Researcher: Which surface does this 64-residue minibinder cover? Its target is a bacterial phosphoglycerate mutase/fructose-2,6-bisphosphatase.

Target: MVLLIRHGQTPTTGQVLPGQTPGLHLSDKGEEQAREVAQRLAEVPITAVYSSPMERAQETAAPTVSAHGLELTVEPGLIECDFGEWTGRKLTELNALEEWKAVQKTPSTFRFPGGESFVEMQDRMVEAIGNIAQQHPGEIVAAFSHADTIKAAVAHFVGTPLDSFQRIFIDTASISAVEFTGKSSGVSSHMLLTNSRTGSLGYLRDKLPKAPQP

Starting binder: SNEEIAEEYAKEFGATEIYEFTEFHYVLDNDKGSLAVIFRGNRIELYEGTEKEALSIVSDSLFD

Computed backbone of the complex, before any changes:
């Protein structure tokens, strides 16, 4: 089982797409959210923690890492979408572009100039999650990432078209869960929960296999 | 529709500019300030402030 956690709130830049720009850290509320995530996950038998390389994702993971006595593994495949030449541009300027309609309505056809396509971002995120799951059969692991990457992953695992991925809400510090079942060449996946913000997660322990898988 | 509801907020706010980032995320501008409108199922979240503040709320909700 792989838990997908969106990083906590950051200070707003107010005007631009932040993308993969370094140096964006959690706000005071984001730090509180990171501690709350660790409290909700304290009753979950997590065996490994993975994070996006971005500071805000690693900072969100830190209380969970500490509470479980684990080490943080940075997984590049969990990084935010590369917005390319749109990175740092004003949102009101970008909203006036014809390409903004493609981003909103048909993201499956869109590539950020000098950056990723939404298809490429989805494929690498799904591959990263799959590789993590393969390394942890019968275990529960946490993966800290971003809004668009988690939305794209959820769309893939539930079979929703990528063009509809903005219909999926992933709030700051929310927890989603994908379960992987089966063996080697016959693995299947199920979304157990999406965008969970409050409440006990102890029931996720009941999804673990009780015996070695033949 | 969310667009129709956002247009009604724009009329009440006296908006001169309407930005639709997605079908759920709007920023409405007038000469004095801005209104962020976020549709979350059966709830509508409103934040009145500067254009920078309203765009920040939409950016945090959408891209970060």
């Amino acid at each position: 089982m792989v838990l997908l956690i969106r990083h906590g709130q950051t200070p707003t830049t107010g005007q631009v797409l932040p993308g993969q720009t370094p140096g964006l850290h959690l706000s005071d509320k984001g730090e509180e959210q990171a501690r709350e995530v660790a409290q909700r996950l304290a009753e979950v038998p997590i065996t490994a923690v993975y994070s996006s390389p971005m500071e805000r994702a690693q900072e969100t993971a830190a209380p969970t890492v500490s509470a479980h006595g684990l080490e943080l593994t940075v997984e590049p495949g969990l990084i935010e979408c590369d917005f390319g030449e749109w990175t740092g541009r004003k949102l009101t300027e970008l909203n006036a572009l014809e390409e903004w309609k493609a981003v909103q309505k048909t993201p499956s056809t869109f590539r950020f100039p000098g950056g990723e396509s939404f298809v490429e971002m989805q494929d690498r995120m799904v591959e990263a999650i799959g590789n993590i799951a393969q390394q942890h059969p019968g275990e529960i692991v946490a993966a800290f990432s971003h809004a668009d990457t988690i939305k794209a992953a959820v769309a893939h695992f539930v079979g929703t078209p990528l063009d509809s991925f903005q219909r999926i809400f992933i709030d700051t510090a929310s927890i989603s869960a994908v379960e992987f079942t089966g063996k080697s060449s016959g693995v299947s996946s199920h979304m157990l929960l999406t965008n969970s913000r409050t409440g006990s997660l102890g029931y996720l322990r009941d999804k673990l296999p009780k015996a070695p898988q033949p | 529709s969310n667009e129709e509801i956002a247009e009604e907020y724009a009329k009440e706010f006296g908006a001169t500019e309407i930005y639709e980032f997605t079908e759920f995320h709007y920023v409405l501008d007038n000469d004095k300030g801005s209104l962020a409108v976020i549709f979350r199922g059966n709830r509508i979240e409103l934040y009145e402030g500067t254009e920078k503040e309203a765009l920040s709320i939409v950016s945090d909700s959408l891209f970060d």

Modeller: It covers a polar pocket around the target's Arg6, His7 and Thr10, a hydrophobic patch at Leu17, Leu91 and Trp100, and a loop bearing Phe169 and Asp171. All structures and binding changes here are computed, not measured. Mutated residues are the binder's, their partners the target's, and the baseline is the best design so far.

Researcher: Label aspartate in place of Glu23, threonine of Phe24, methionine of Arg43 and arginine of Glu51: gain, loss or neutral?

Modeller: A predicted loss. Phe24 rests against the target's Arg167 and Phe169, while threonine only grazes Phe169. The other positions make little contact, so losing the ring probably matters most.

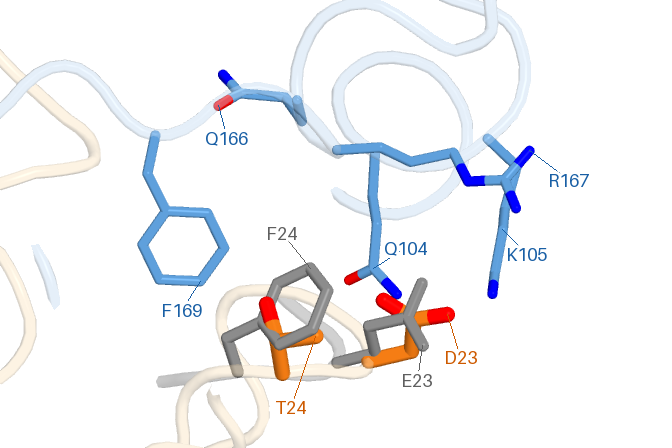
Threonine in place of Phe24 and aspartate of Glu23 near target Arg167 and Phe169, with old side chains gray, new ones orange and target residues blue. Only one of the repeated predictions is pictured each time, with dashes for its possible hydrogen bonds; the discussion ignores those that don't recur across predictions.

Researcher: Say we engineer lysine in place of Glu23, aspartate of Ser56, isoleucine of Phe63 and tyrosine of Asp64. Does binding change?

Modeller: A large predicted loss, with no reliable placement. Asp64 hydrogen-bonds to the target's Thr10 and forms a salt bridge with Arg56. Tyrosine lacks that charge and may crowd the pocket.

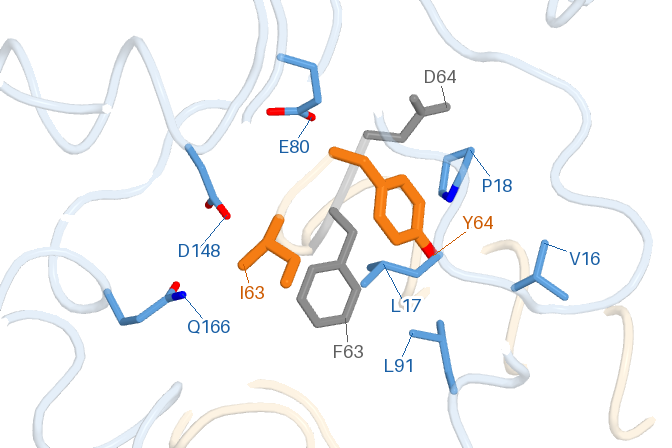
Tyrosine in place of Asp64 and isoleucine of Phe63, with target Leu17, Pro18 and Leu91.

Researcher: What happens with methionine in place of Phe21, leucine of Phe24, and histidine of both Lys52 and Leu62?

Modeller: Binding likely goes down, and the pose is uncertain. Phe21 nestles against the target's Leu91, Asn95 and Trp100. With Phe24 also replaced, two flat contact surfaces disappear, a plausible cause.

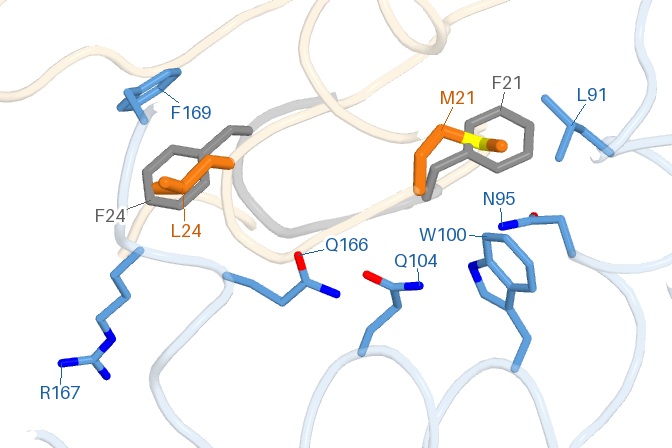
Methionine in place of Phe21 and leucine of Phe24, with target Trp100 and Phe169.

Researcher: How would you label leucine in place of Glu20, glutamate of Lys52, glutamine of Phe63 and valine of Asp64?

Modeller: A large predicted loss, without a dependable pose. Phe63 covers the target's Leu17, Leu91 and Trp100. Polar glutamine there, and nonpolar valine in the polar pocket, may both be mismatched.

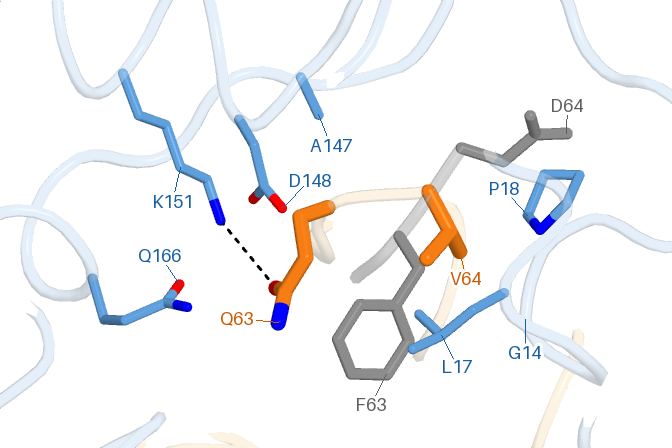
Valine in place of Asp64 and glutamine of Phe63, with target Leu17 and Pro18.

Researcher: Suppose we put lysine in place of Phe21, methionine of Arg40, and phenylalanine of both Leu55 and Leu62?

Modeller: Predicted binding drops sharply, and no clear arrangement emerges. Methionine cannot keep Arg40's salt bridge to the target's Asp171, and lysine brings charge to a hydrophobic contact. Either could contribute.

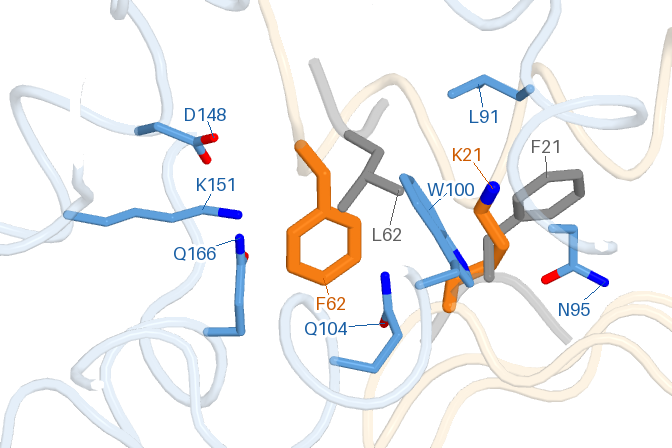
Lysine in place of Phe21 and phenylalanine of Leu62, with target Trp100 and Lys151.

Researcher: What happens with leucine in place of both Phe21 and Arg40, lysine of Asp60 and glutamate of Asp64?

Modeller: Binding likely falls a long way, with the placement unresolved. The ring at 21 and the salt bridge at 40 go again. Asp60's backbone bonds to the target's Arg6, which might repel lysine.

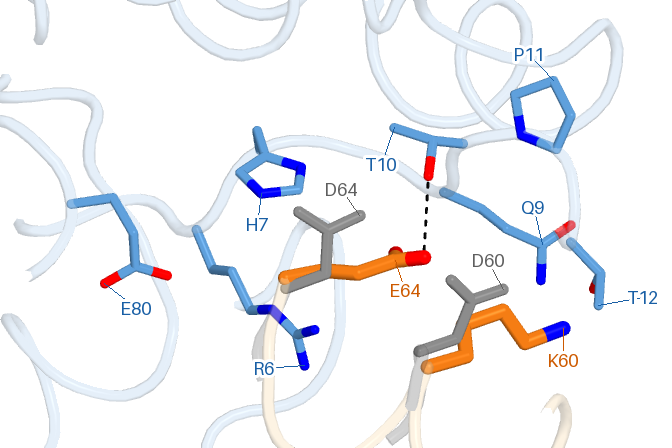
Glutamate in place of Asp64 and lysine of Asp60, with target Arg6 and Thr10.

Researcher: Gain, loss or neutral for serine in place of Phe21, isoleucine of Phe39, methionine of Leu55 and tyrosine of Asp64?

Modeller: A large predicted loss, lacking a trustworthy pose. Serine is probably too small to cover the target's Leu91 and Trp100, though tyrosine in the pocket is also suspect.

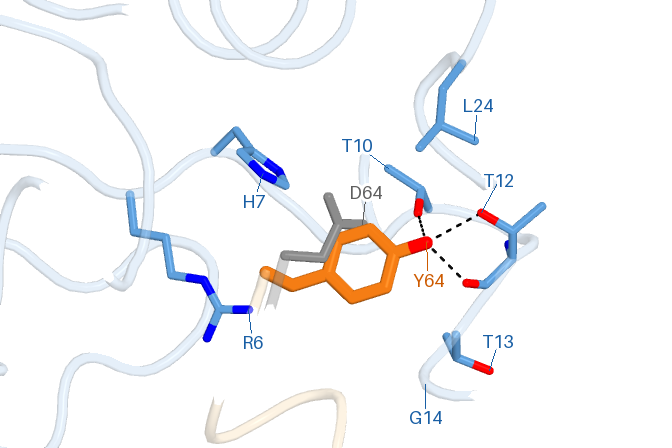
Tyrosine in place of Asp64, with target Arg6, His7 and Thr10.

Researcher: Say we introduce asparagine in place of Thr22 and isoleucine of Phe63. Any change?

Modeller: No real change is predicted. Asn22 gains a hydrogen bond to the target's Gln104. Ile63 keeps Leu17 but loses Leu91 and Trp100, the latter now touched by binder Leu62. These shifts may cancel, and the starting design stays the baseline.

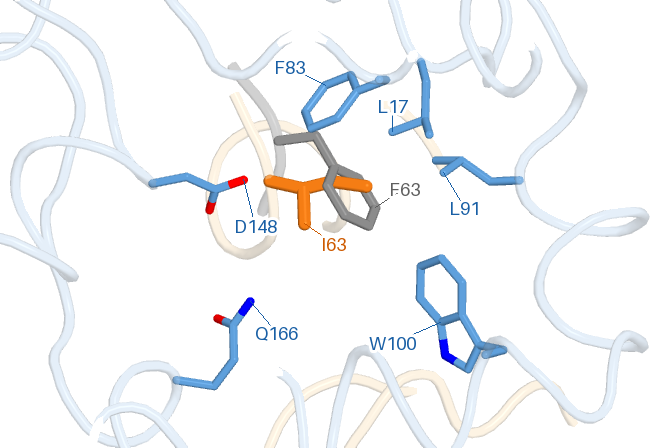
Isoleucine in place of Phe63, with target Leu17, Leu91 and Trp100.

Researcher: What happens with serine in place of both Phe21 and Arg40, isoleucine of Ser59 and glutamine of Asp60?

Modeller: Binding likely drops steeply, and the model cannot settle on a position. The small serines presumably give up both Phe21's contact with target Trp100 and Arg40's pairing with Asp171.

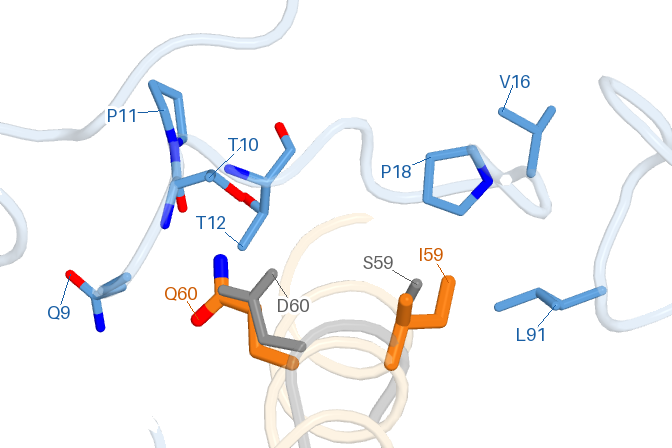
Glutamine in place of Asp60 and isoleucine of Ser59, overlaid on the baseline pose near target Gln9 and Thr10.

Researcher: How would you label proline in place of Glu20 and phenylalanine of Leu62?

Modeller: Neutral in the predictions, so neither is kept. Pro20 retains the backbone hydrogen bond to the target's Asn95, which needs no glutamate side chain. Phe62 adds a backbone bond to Lys151 without evident benefit.

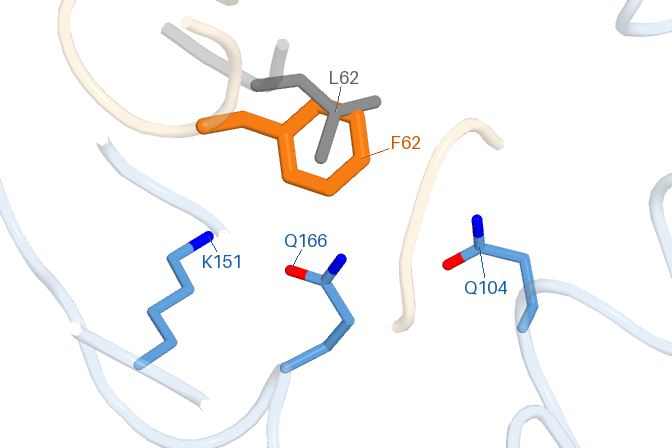
Phenylalanine in place of Leu62, with target Lys151 and Gln166.

Researcher: Suppose we combine proline in place of Glu20, valine of Ile44, asparagine of Asp60 and glutamine of Asp64?

Modeller: A predicted gain, and all four enter the baseline. Asn60 adds a hydrogen bond to the backbone of target Thr10. Gln64 gives up the Arg56 salt bridge but still bonds to Thr10 and gains a backbone bond with Ala147. Amides can donate as well as accept hydrogen bonds, which may suit this pocket. Pro20's backbone also reaches Gln104, while Val44 makes no lasting contact.

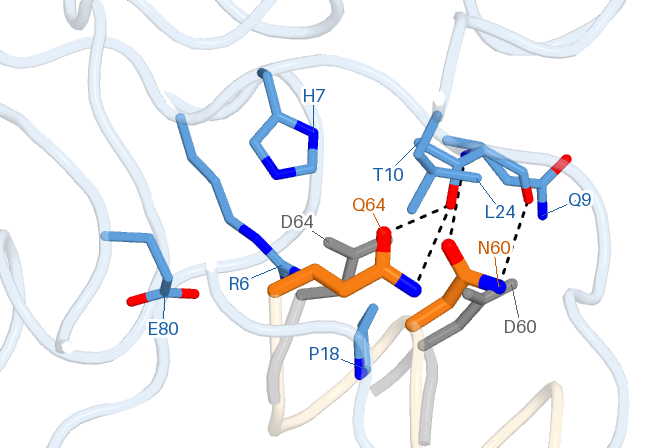
Glutamine in place of Asp64 and asparagine of Asp60, with target Arg6, His7 and Thr10.

Researcher: What happens with methionine in place of Pro20, lysine of Glu23, glutamate of Ser61 and arginine of Leu62?

Modeller: Binding likely goes far down, with no credible pose. Baseline Glu23 now forms a salt bridge with the target's Arg167, which lysine would repel. Arg62 might likewise sit poorly near Lys151.

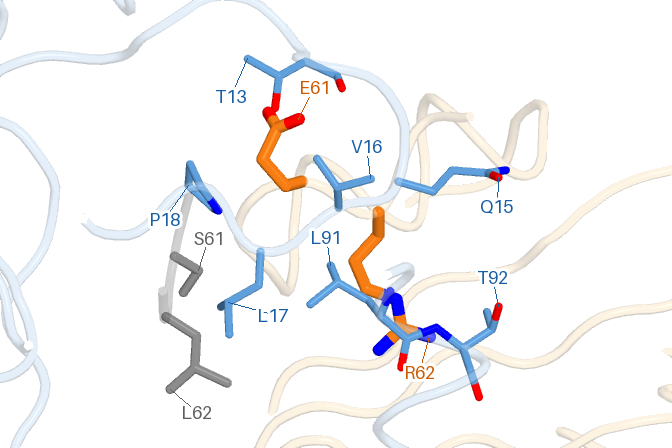
Arginine in place of Leu62 and glutamate of Ser61, overlaid on the baseline pose with target Leu17 and Leu91.

Researcher: Gain, loss or neutral for serine in place of Thr22 and leucine of Phe63?

Modeller: A large predicted gain, and both are kept. Leu63 touches the target's Leu17, Leu91 and Trp100 just as phenylalanine does, while Ser22 loses contact with Gln166. Elsewhere, binder Ser56 gains a bond to Thr13's backbone and Asn60 meets Gln9. Leucine may let the neighbouring helix seat better, but the contacts don't fully explain the gain.

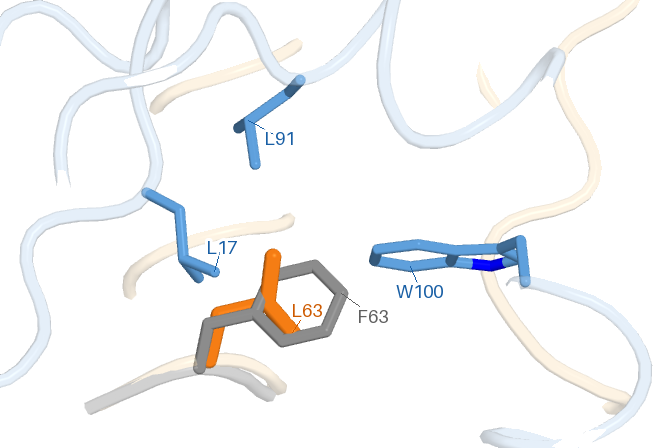
Leucine in place of Phe63, with target Leu17, Leu91 and Trp100.

Researcher: Say we engineer alanine in place of Pro20, arginine of Phe39, histidine of Asn60 and valine of Leu63?

Modeller: A large predicted loss, leaving the pose in doubt. Valine may be too short to span the hydrophobic patch, and histidine may disrupt Asn60's fit against target Gln9 and Thr10.

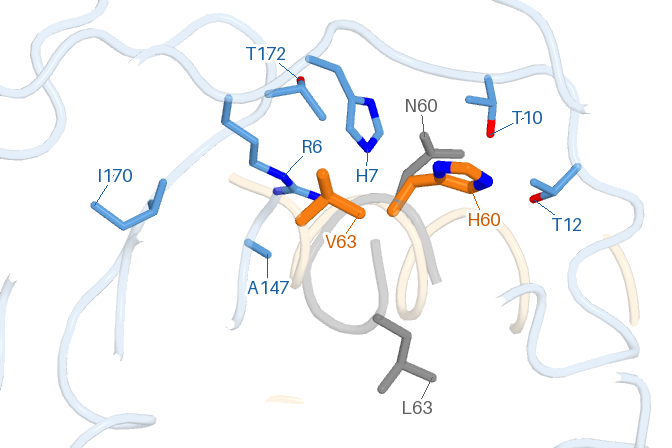
Histidine in place of Asn60 and valine of Leu63, overlaid on the baseline pose with target Arg6 and Thr10.

Researcher: What happens with glutamate in place of Ile5, alanine of both Ser34 and Ser61, and aspartate of Ser56?

Modeller: Binding likely goes up, and all four join the baseline. Asp56 trades serine's bonds to the backbone of target Thr13 and Gly14 for hydrogen bonds to Thr12 and Gln15. Ala61 keeps its backbone bond to Arg6, and positions 5 and 34 lie off the interface. Asp56 is the likeliest contributor, so the earlier loss involving it may stem from its companions.

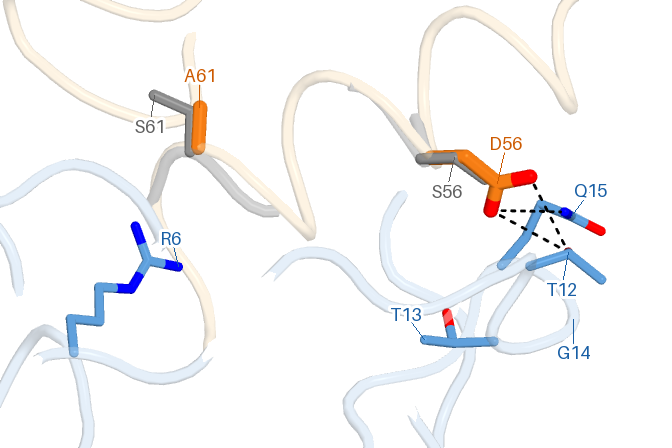
Aspartate in place of Ser56 and alanine of Ser61, with target Arg6, Thr12 and Gln15.

Researcher: How would you label aspartate in place of Glu23, asparagine of Asp56, and histidine of both Arg40 and Asn60?

Modeller: A large predicted loss, with no convincing placement. Shorter side chains at 23 and 40 may break the salt bridges to target Arg167 and Asp171, while the other mutations may disturb the bonds to Thr10 and Thr12.

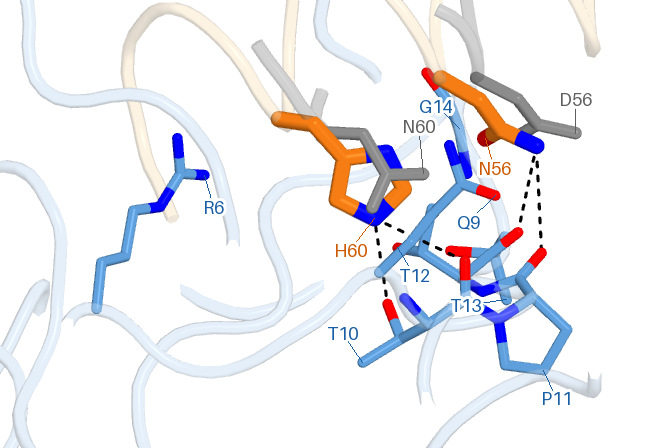
Histidine in place of Asn60 and asparagine of Asp56, with target Thr10 and Thr12.

Researcher: Suppose we put asparagine in place of Tyr19 and tryptophan of Phe21?

Modeller: Predicted binding falls sharply. Tyr19 lies against the target's Thr92 and Asn95, whereas asparagine only brushes Asn95. Trp21 keeps phenylalanine's side-chain contacts but loses a backbone bond to Gln104. Tyrosine's missing ring may be the main cost, though tryptophan's bulk could contribute.

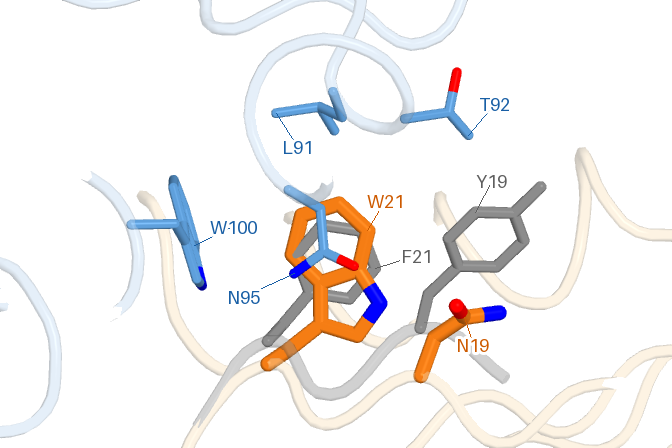
Tryptophan in place of Phe21 and asparagine of Tyr19, with target Thr92, Asn95 and Trp100.

Researcher: What happens with alanine in place of Arg40 and isoleucine of Leu62?

Modeller: Binding likely goes far down. Ala40 loses both the contact with target Phe169 and the Asp171 salt bridge. Position 62 only skims the target either way, so arginine's removal is the probable cause, even though it relieves a like-charge approach to Arg197.

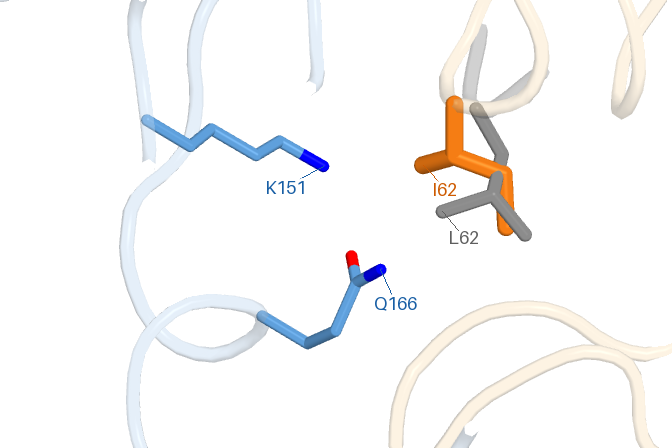
Isoleucine in place of Leu62, with target Lys151 and Gln166.

Researcher: Which design is best overall?

Modeller: The current baseline, carrying Glu5, Pro20, Ser22, Ala34, Val44, Asp56, Asn60, Ala61, Leu63 and Gln64. It is predicted to bind far better than the start, with a confidently modelled interface.

Its sequence: SNEEEAEEYAKEFGATEIYPFSEFHYVLDNDKGALAVIFRGNRVELYEGTEKEALDIVSNALLQ

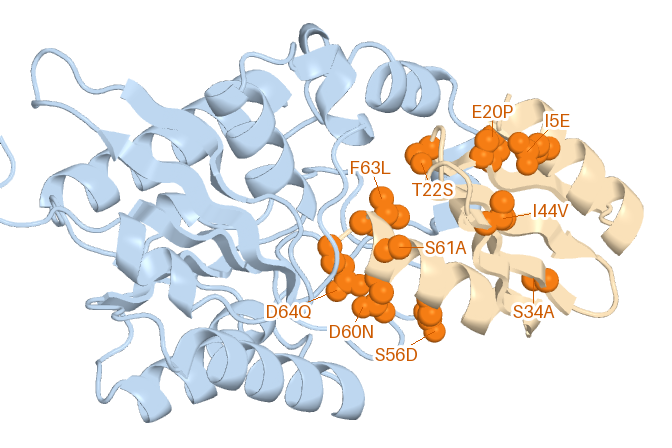
The whole final complex, with the target pale blue, the binder pale orange and side chains that differ from the start as orange spheres.

Researcher: What does this target want from a binder?

Modeller: The predictions favor aromatic rings at binder positions 19, 21 and 24, against the target's Thr92, Trp100 and Phe169 respectively, and leucine at 63 across Leu17, Leu91 and Trp100. They favor Arg40 opposite Asp171 and Glu23 opposite Arg167. Around the pocket, they favor Asp56 bonding to Thr12 and Gln15, and amides at 60 and 64 bonding to Thr10.

They disfavor removing those rings or salt bridges, putting short or polar side chains at 63, and placing bulky or nonpolar ones at 64. Because mutations come in groups, each single-position preference remains an inference.